Our target was a LAGLIDADG homing endonuclease domain-containing protein from Bacteroidota, possibly a single domain of it: MNKYQDFTYDLVPPTWPVCFIKSCPMAEDCIRHLAGTVLSDDVAFGAAVYPTALKNGKCCKFKQIRVIHAAWGFDTIFNQVKRKDSASLRNSIKEYLGGHGTYYRYHNGKLLLTPEQQEWIVSLFLSYGYTENLKFDNYKDIYDFS

Our starting binder was an antibody Fv: VH: QVQLQQSGADLVRPGASVKLSCTASGFSLSKSFIHWVKQRPEQGLEWIGRINTKNGDTKYAPKFQDKATLTADTSSNTAYLQLSSLTSEDTAVYYCGRDWILSSWGQGTTLTVSS VL: DIVMTQSQKLMSTSVGDRVSITCKASQIIKDGIAWYQQKPGQSPKPLIYLASTRFTGVPDRFTGSGSGTDFTLTINNVQSDDLADYFCLQLLSFPLTFGAGTKLELK

Modelled complex:
């Protein structure tokens, strides 16, 4: 199937478990299986889903292939924010994302915000009464490895 | 996964008080707003109030200001709605909801106030 | 208090149709509106926030539009699974207020 021709192993996060179970009834819809099919020839070991994950036709590690609309960059979302609120909002986002350094990785696009993270952050701004320009600086579609 | 688990159905007498619970899993309550919403078939959905679980700040709809008390216990990851001086008008399903945009809802608690 | 008016209490439709559900605010709320779906015996499910942004997992046949006071939830290519009550909620000012709801049913 040509639908995932842009999927390559370098998209798969380090240490993220892949799957090689040929008999899995959900294999064509599973991103872990897709990742296993594109494994680089020079990779000799790594995290994988064990056959014991598949029980009675169900898999506890099944992950549906999804393309999600990811985002990064916090300049736009602060454009209309009053000076009195800016530090508190920024610190709340830092705490949510896991600290100062991680915040700036999301700001610079080294990490990408999932739709769920985007919803949480927008919700924070709404709680301060902001409804305008609640957008991030950049968006792109990526495969969902969450 | 994110989930809000509410306490089970309750039957109480008029004049009593009741405390409904909403336990979070998959996220920390201390980083959320928790809203409470009342639903009756003929009256629709009514916002009761919200609690900022980090600092305990509350806001209530005026209708519920003297009826409802919102609290949270971050150590048990649980928010509470206490309803006082119960009347038949308090018979309803009560929902808790996560964050400002109510992105996740509990399953609801049916409260019946009957003599 | 900001009153949210859903003038359509009941709408009949067929699978495959396009349906528009309206909500009017009694004063300007900018884009501070959300939409929820509720099926009998279930809690509400989020659909749209900020007038037009879909919540995670919501199919793209659900779209929101409008600004200011007049808002619309549009369901394209209605499915039987879409038969439910639909509520708007204003998120701009306390107390938060819901519309009375619009029930969508099959002809």

The site comprised helical residues, E95, Y96 and a face running from E116 to S127, and a loop from G129 to L134. I'll label binder residues VH or VL and leave the target's unlabelled, numbering each chain sequentially. At the outset, VH W100 lay against S123, L126 and S127, VL L50 met V122 and L134, and VH K54 formed a salt bridge with E95. All structures and binding effects here were computed, not measured, and may be mistaken.

We began with VL G32D, at a CDR-L1 glycine that grazed T131. Introduced into the starting binder, it was predicted to impair binding. The mutant could not be placed reliably on the target, so a shortage of room for aspartate was only a guess. The starting design remained the current lead.

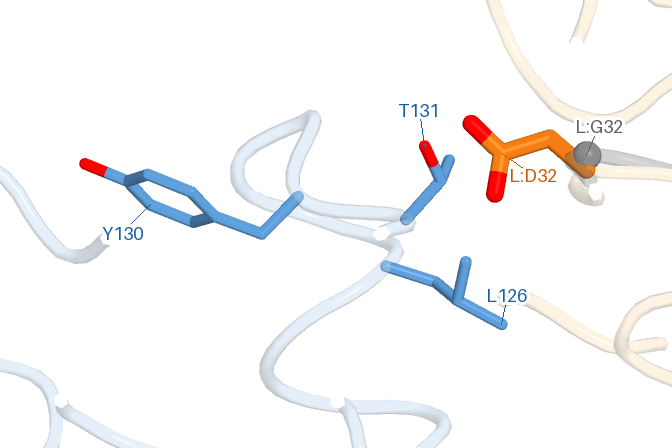
VL G32D laid onto the earlier pose, with the old residue gray, the new one orange, and target L126, Y130 and T131 blue. Only one of the repeated predictions is pictured each time, with dashes for its possible hydrogen bonds; the text counts only contacts that most of the models share.

Next came VH S32Y, at a CDR-H1 serine with no lasting target contact. With tyrosine introduced, predicted affinity rose sharply, and this mutant became the current lead. The ring rested on W120, and the residue hydrogen-bonded to E116, probably bridging a gap that serine could not. VH R98 also gained a salt bridge to E116, while VL T56 let go of E116 and E119.

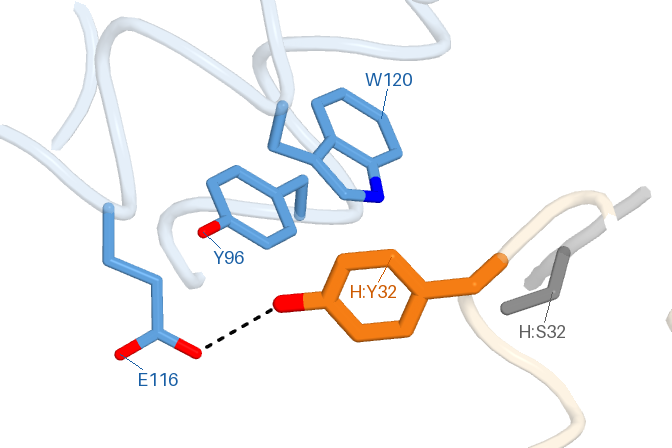
VH S32Y with target Y96, E116 and W120.

VH D99N and VL D31E came together, replacing aspartates that brushed S123 and T131, respectively. Modelled binding was better than the current lead's, and both were carried forward. VH N99 settled against S123, while VL E31 lightly touched T131, E132 and N133. Removing a negative charge near the acidic helix may have helped, but neither substitution was tested alone.

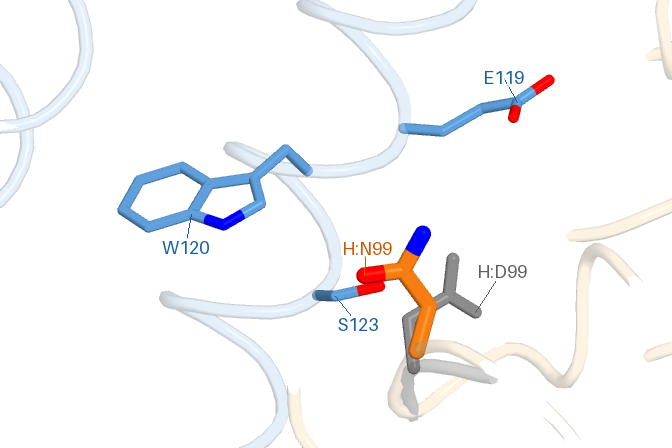
VH D99N with target E119, W120 and S123.

Then VL K30G removed a lysine that lay against E132 and formed a salt bridge with it. When glycine went in, computed affinity rose, making this the current lead. Glycine only skimmed T131 and E132, but VL I29 gained a backbone hydrogen bond to T131. Farther away, VH Y32 hydrogen-bonded to Y96, VH R98 packed against E116, and VH F33 left S127. Perhaps a more flexible CDR-L1 fitted closely enough to outweigh the lost salt bridge.

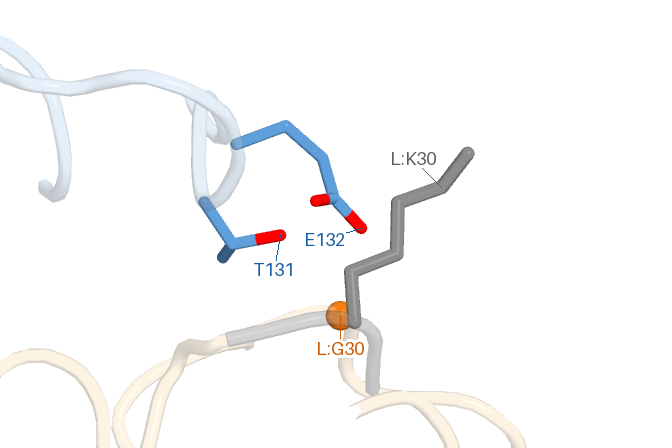
VL K30G with target T131 and E132.

Another mutant combined VH N99H, at the asparagine resting on S123, with VL G30Q, at the glycine skimming T131 and E132. In the modelled complex, the pair was strongly affinity-reducing and was dropped. Histidine contacted W120 and hydrogen-bonded to S123, and glutamine hydrogen-bonded to T131. However, the backbone bond between VL E31 and T131 disappeared, as did the bond from VH Y32 to Y96. Added bulk at either position may have disturbed the fit.

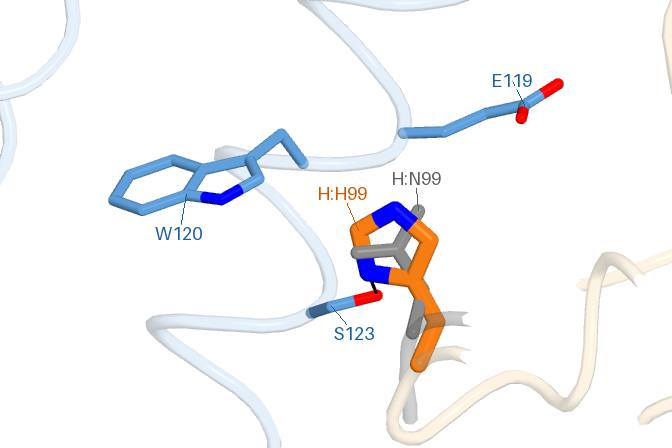
VH N99H with target E119, W120 and S123.

In CDR-L3, VL L92R replaced a leucine that leaned on T131. It had essentially no predicted effect on binding, so leucine stayed. Arginine kept that contact and hydrogen-bonded to the backbone of G129, a gain possibly offset by the cost of immobilizing a long side chain.

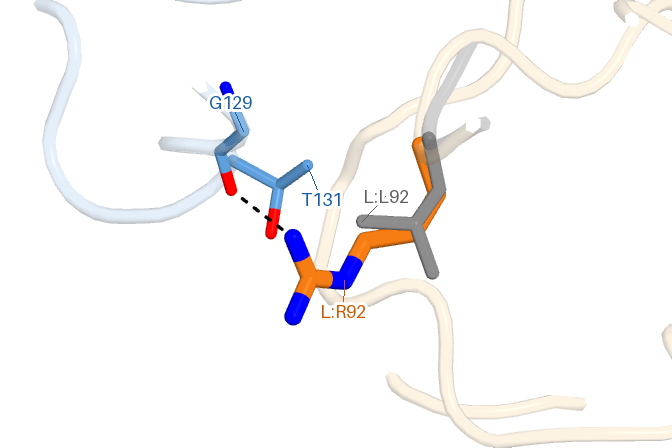
VL L92R with target G129 and T131.

VH K31M changed a lysine that made a backbone hydrogen bond to W120. With methionine introduced, computed affinity held steady, and the current lead stood. That bond survived, methionine reached Y96, and VH F33 regained S127. Meanwhile, VH Y32 lost its bond to Y96 and VH R98 its packing on E116, so gains and losses may have cancelled.

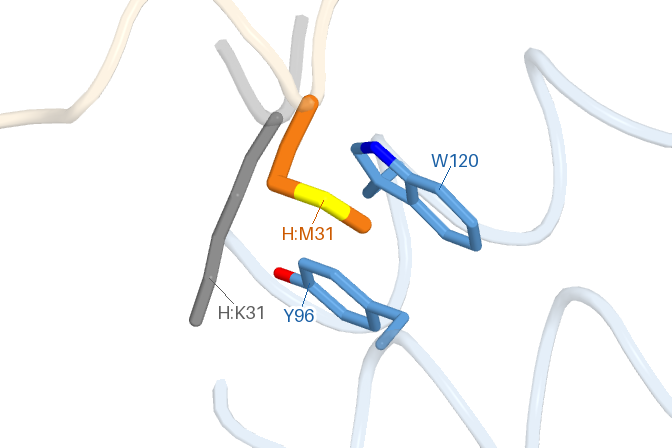
VH K31M with target Y96 and W120.

VH K31M was then paired with VL I29V, at residues making backbone hydrogen bonds to W120 and T131, respectively. Expected binding was on par with the current lead's, and neither was kept. Methionine made the same trade around Y96, valine preserved the bond to T131, and VL L92 reached G129. Backbone bonds plausibly tolerated these side-chain changes.

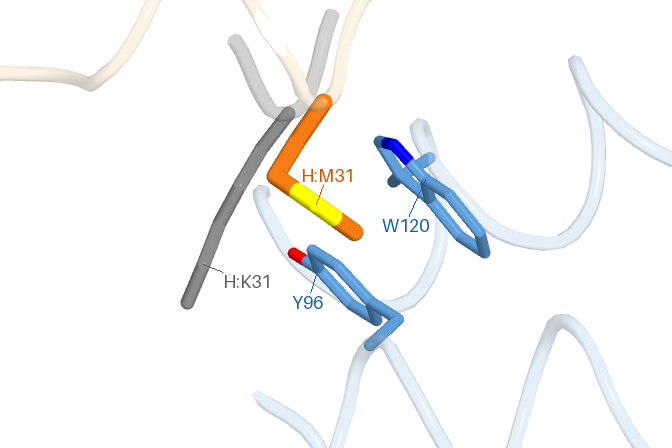
VH K31M, from the pairing with VL I29V, beside target Y96 and W120.

VH Y32R replaced the tyrosine that rested on W120 and hydrogen-bonded to Y96 and E116. When arginine went in, predicted affinity fell, so tyrosine stayed. Arginine still touched W120 and formed a salt bridge with E116, but the Y96 bond was gone and VH N99 came off S123. Complementary charge apparently could not replace the fit of a rigid aromatic ring.

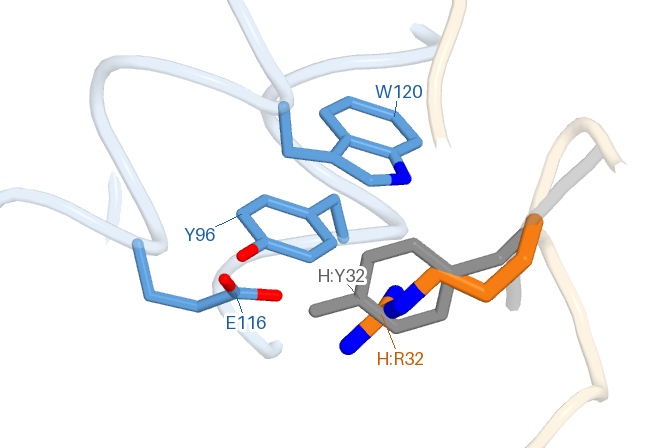
VH Y32R with target Y96, E116 and W120.

In CDR-H3, VH I101R changed an isoleucine lying against E119. This was computed to be a strongly affinity-reducing substitution, and it was discarded. No dependable bound structure emerged, leaving no contacts to explain the result. You might expect arginine to suit a glutamate, but the position may have needed something compact and nonpolar.

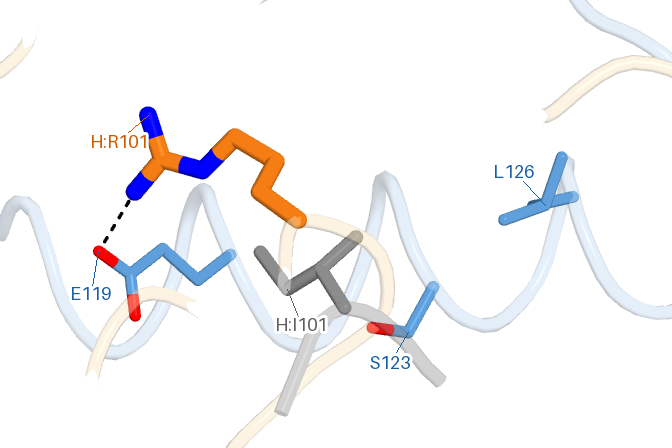
VH I101R with target E119, S123 and L126.

VL G32L revisited the glycine that grazed T131. Introduced into the current lead, it impaired predicted binding and was not retained. Leucine packed against T131, but VL I29 lost its backbone bond there, and VH Y32 lost its bond to Y96. Taken with the aspartate result, this suggested that CDR-L1 needed glycine's small size or backbone freedom here.

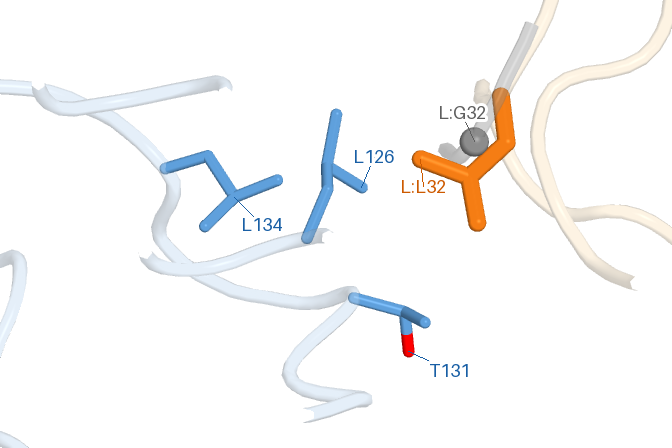
VL G32L with target L126, T131 and L134.

Another mutant joined VH K31M, at the lysine backbone-bonded to W120, with VL T53I, at a threonine without a stable target contact. With both introduced, modelled affinity stayed level, and neither was adopted. Isoleucine likewise stayed off the target. Methionine kept the backbone bond and met Y96, perhaps helping offset the loss of VH Y32's hydrogen bonds to Y96 and E116.

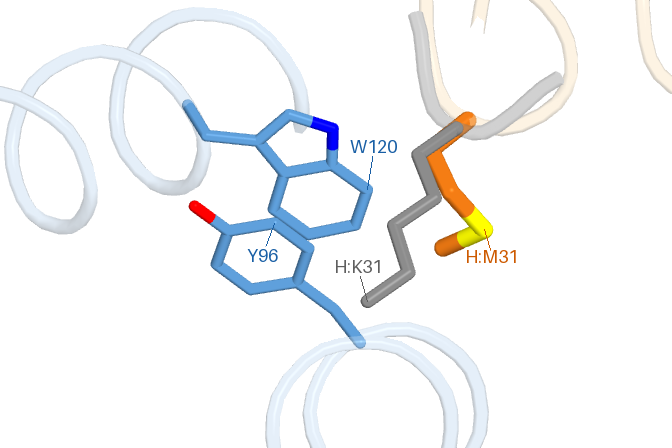
VH K31M, from the pairing with VL T53I, beside target Y96 and W120.

VH K31M, at that same W120 contact, also came with VH N52D, at a CDR-H2 asparagine that did not steadily engage the target. Predicted binding about matched that of the current lead, which stayed. Methionine touched E95 and Y96, while aspartate found no partner. VH I101 gained a backbone bond to S123, but VH Y32 again lost its hydrogen bonds, suggesting another even exchange.

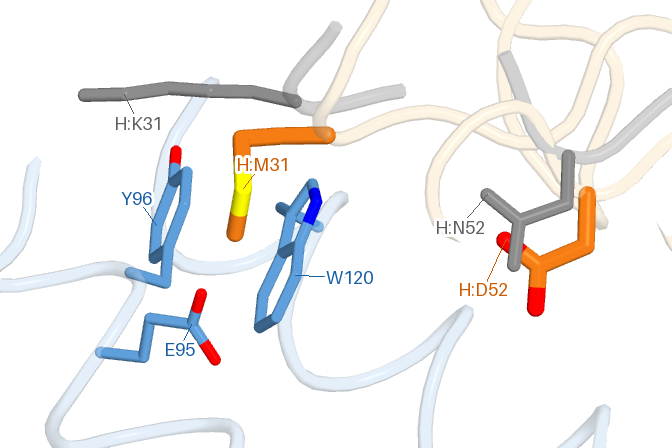
VH K31M and VH N52D with target E95, Y96 and W120.

VL Y49V changed a framework tyrosine that lay across E119 and V122. When valine went in, computed affinity dropped, so tyrosine was retained. Valine made no persistent target contact, presumably being too short. VL E31 also traded its backbone bond with T131 for one with E132, and VH Y32 lost its bond to Y96.

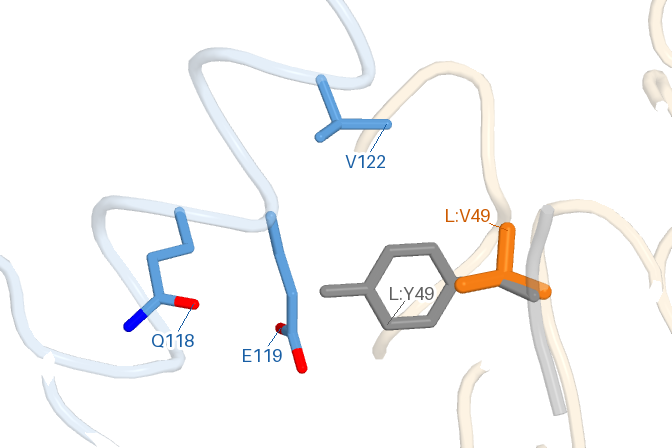
VL Y49V with target Q118, E119 and V122.

VL L92M returned to the leucine leaning on T131. In the modelled complex it was affinity-neutral, and it was not carried forward. Methionine also rested on T131, probably doing much the same job, although VH R98 lost its packing against E116.

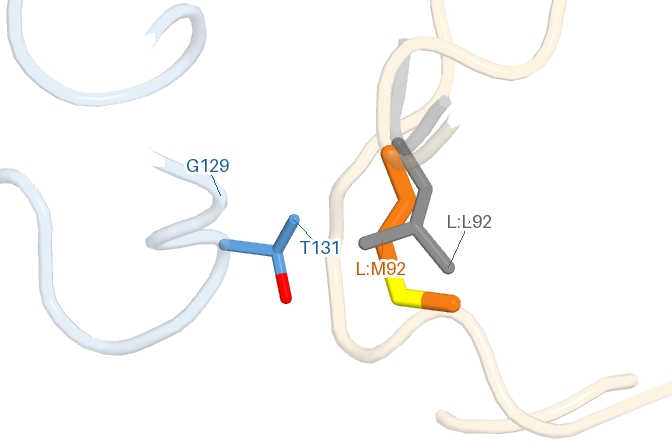
VL L92M with target G129 and T131.

The best design overall, predicted to bind far better than the start, carried VH S32Y, VH D99N, VL K30G and VL D31E: VH: QVQLQQSGADLVRPGASVKLSCTASGFSLSKYFIHWVKQRPEQGLEWIGRINTKNGDTKYAPKFQDKATLTADTSSNTAYLQLSSLTSEDTAVYYCGRNWILSSWGQGTTLTVSS VL: DIVMTQSQKLMSTSVGDRVSITCKASQIIGEGIAWYQQKPGQSPKPLIYLASTRFTGVPDRFTGSGSGTDFTLTINNVQSDDLADYFCLQLLSFPLTFGAGTKLELK

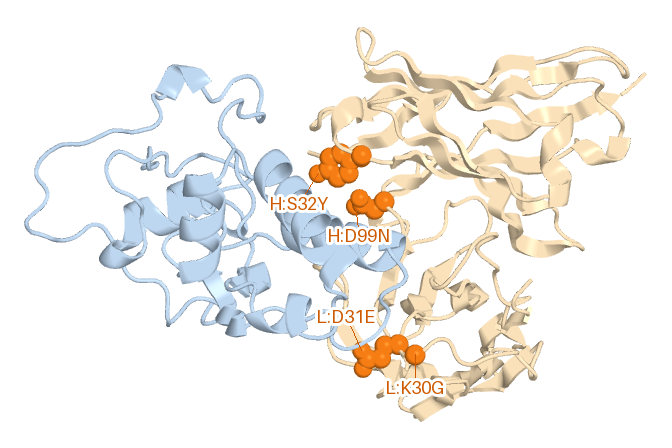
The final complex, with the target pale blue, the binder pale orange, and side chains differing from the start as orange spheres.

So what did this target want? On the helices, the predictions favored tyrosine at VH 32, reaching Y96, E116 and W120, isoleucine at VH 101 against E119, and a large aromatic at VL 49 across E119 and V122. Neutral VH N99 against S123 was favored, though only tested alongside VL E31. Salt bridges from VH K54 to E95 and VH R98 to E116, and hydrophobic packing around L126 by VH W100, VL L50 and VL L91, also supported the modelled interface, but those residues were never varied.

Along the target loop, the predictions favored backbone hydrogen bonds from CDR-L1 to T131, with glycines at VL 30 and VL 32. They tolerated methionine at VH 31, and methionine or arginine at VL 92, without benefit. They argued against arginine at VH 32 or VH 101 despite the nearby glutamates, against enlarging VL G32 or shortening VL Y49, and against combining VH N99H with VL G30Q.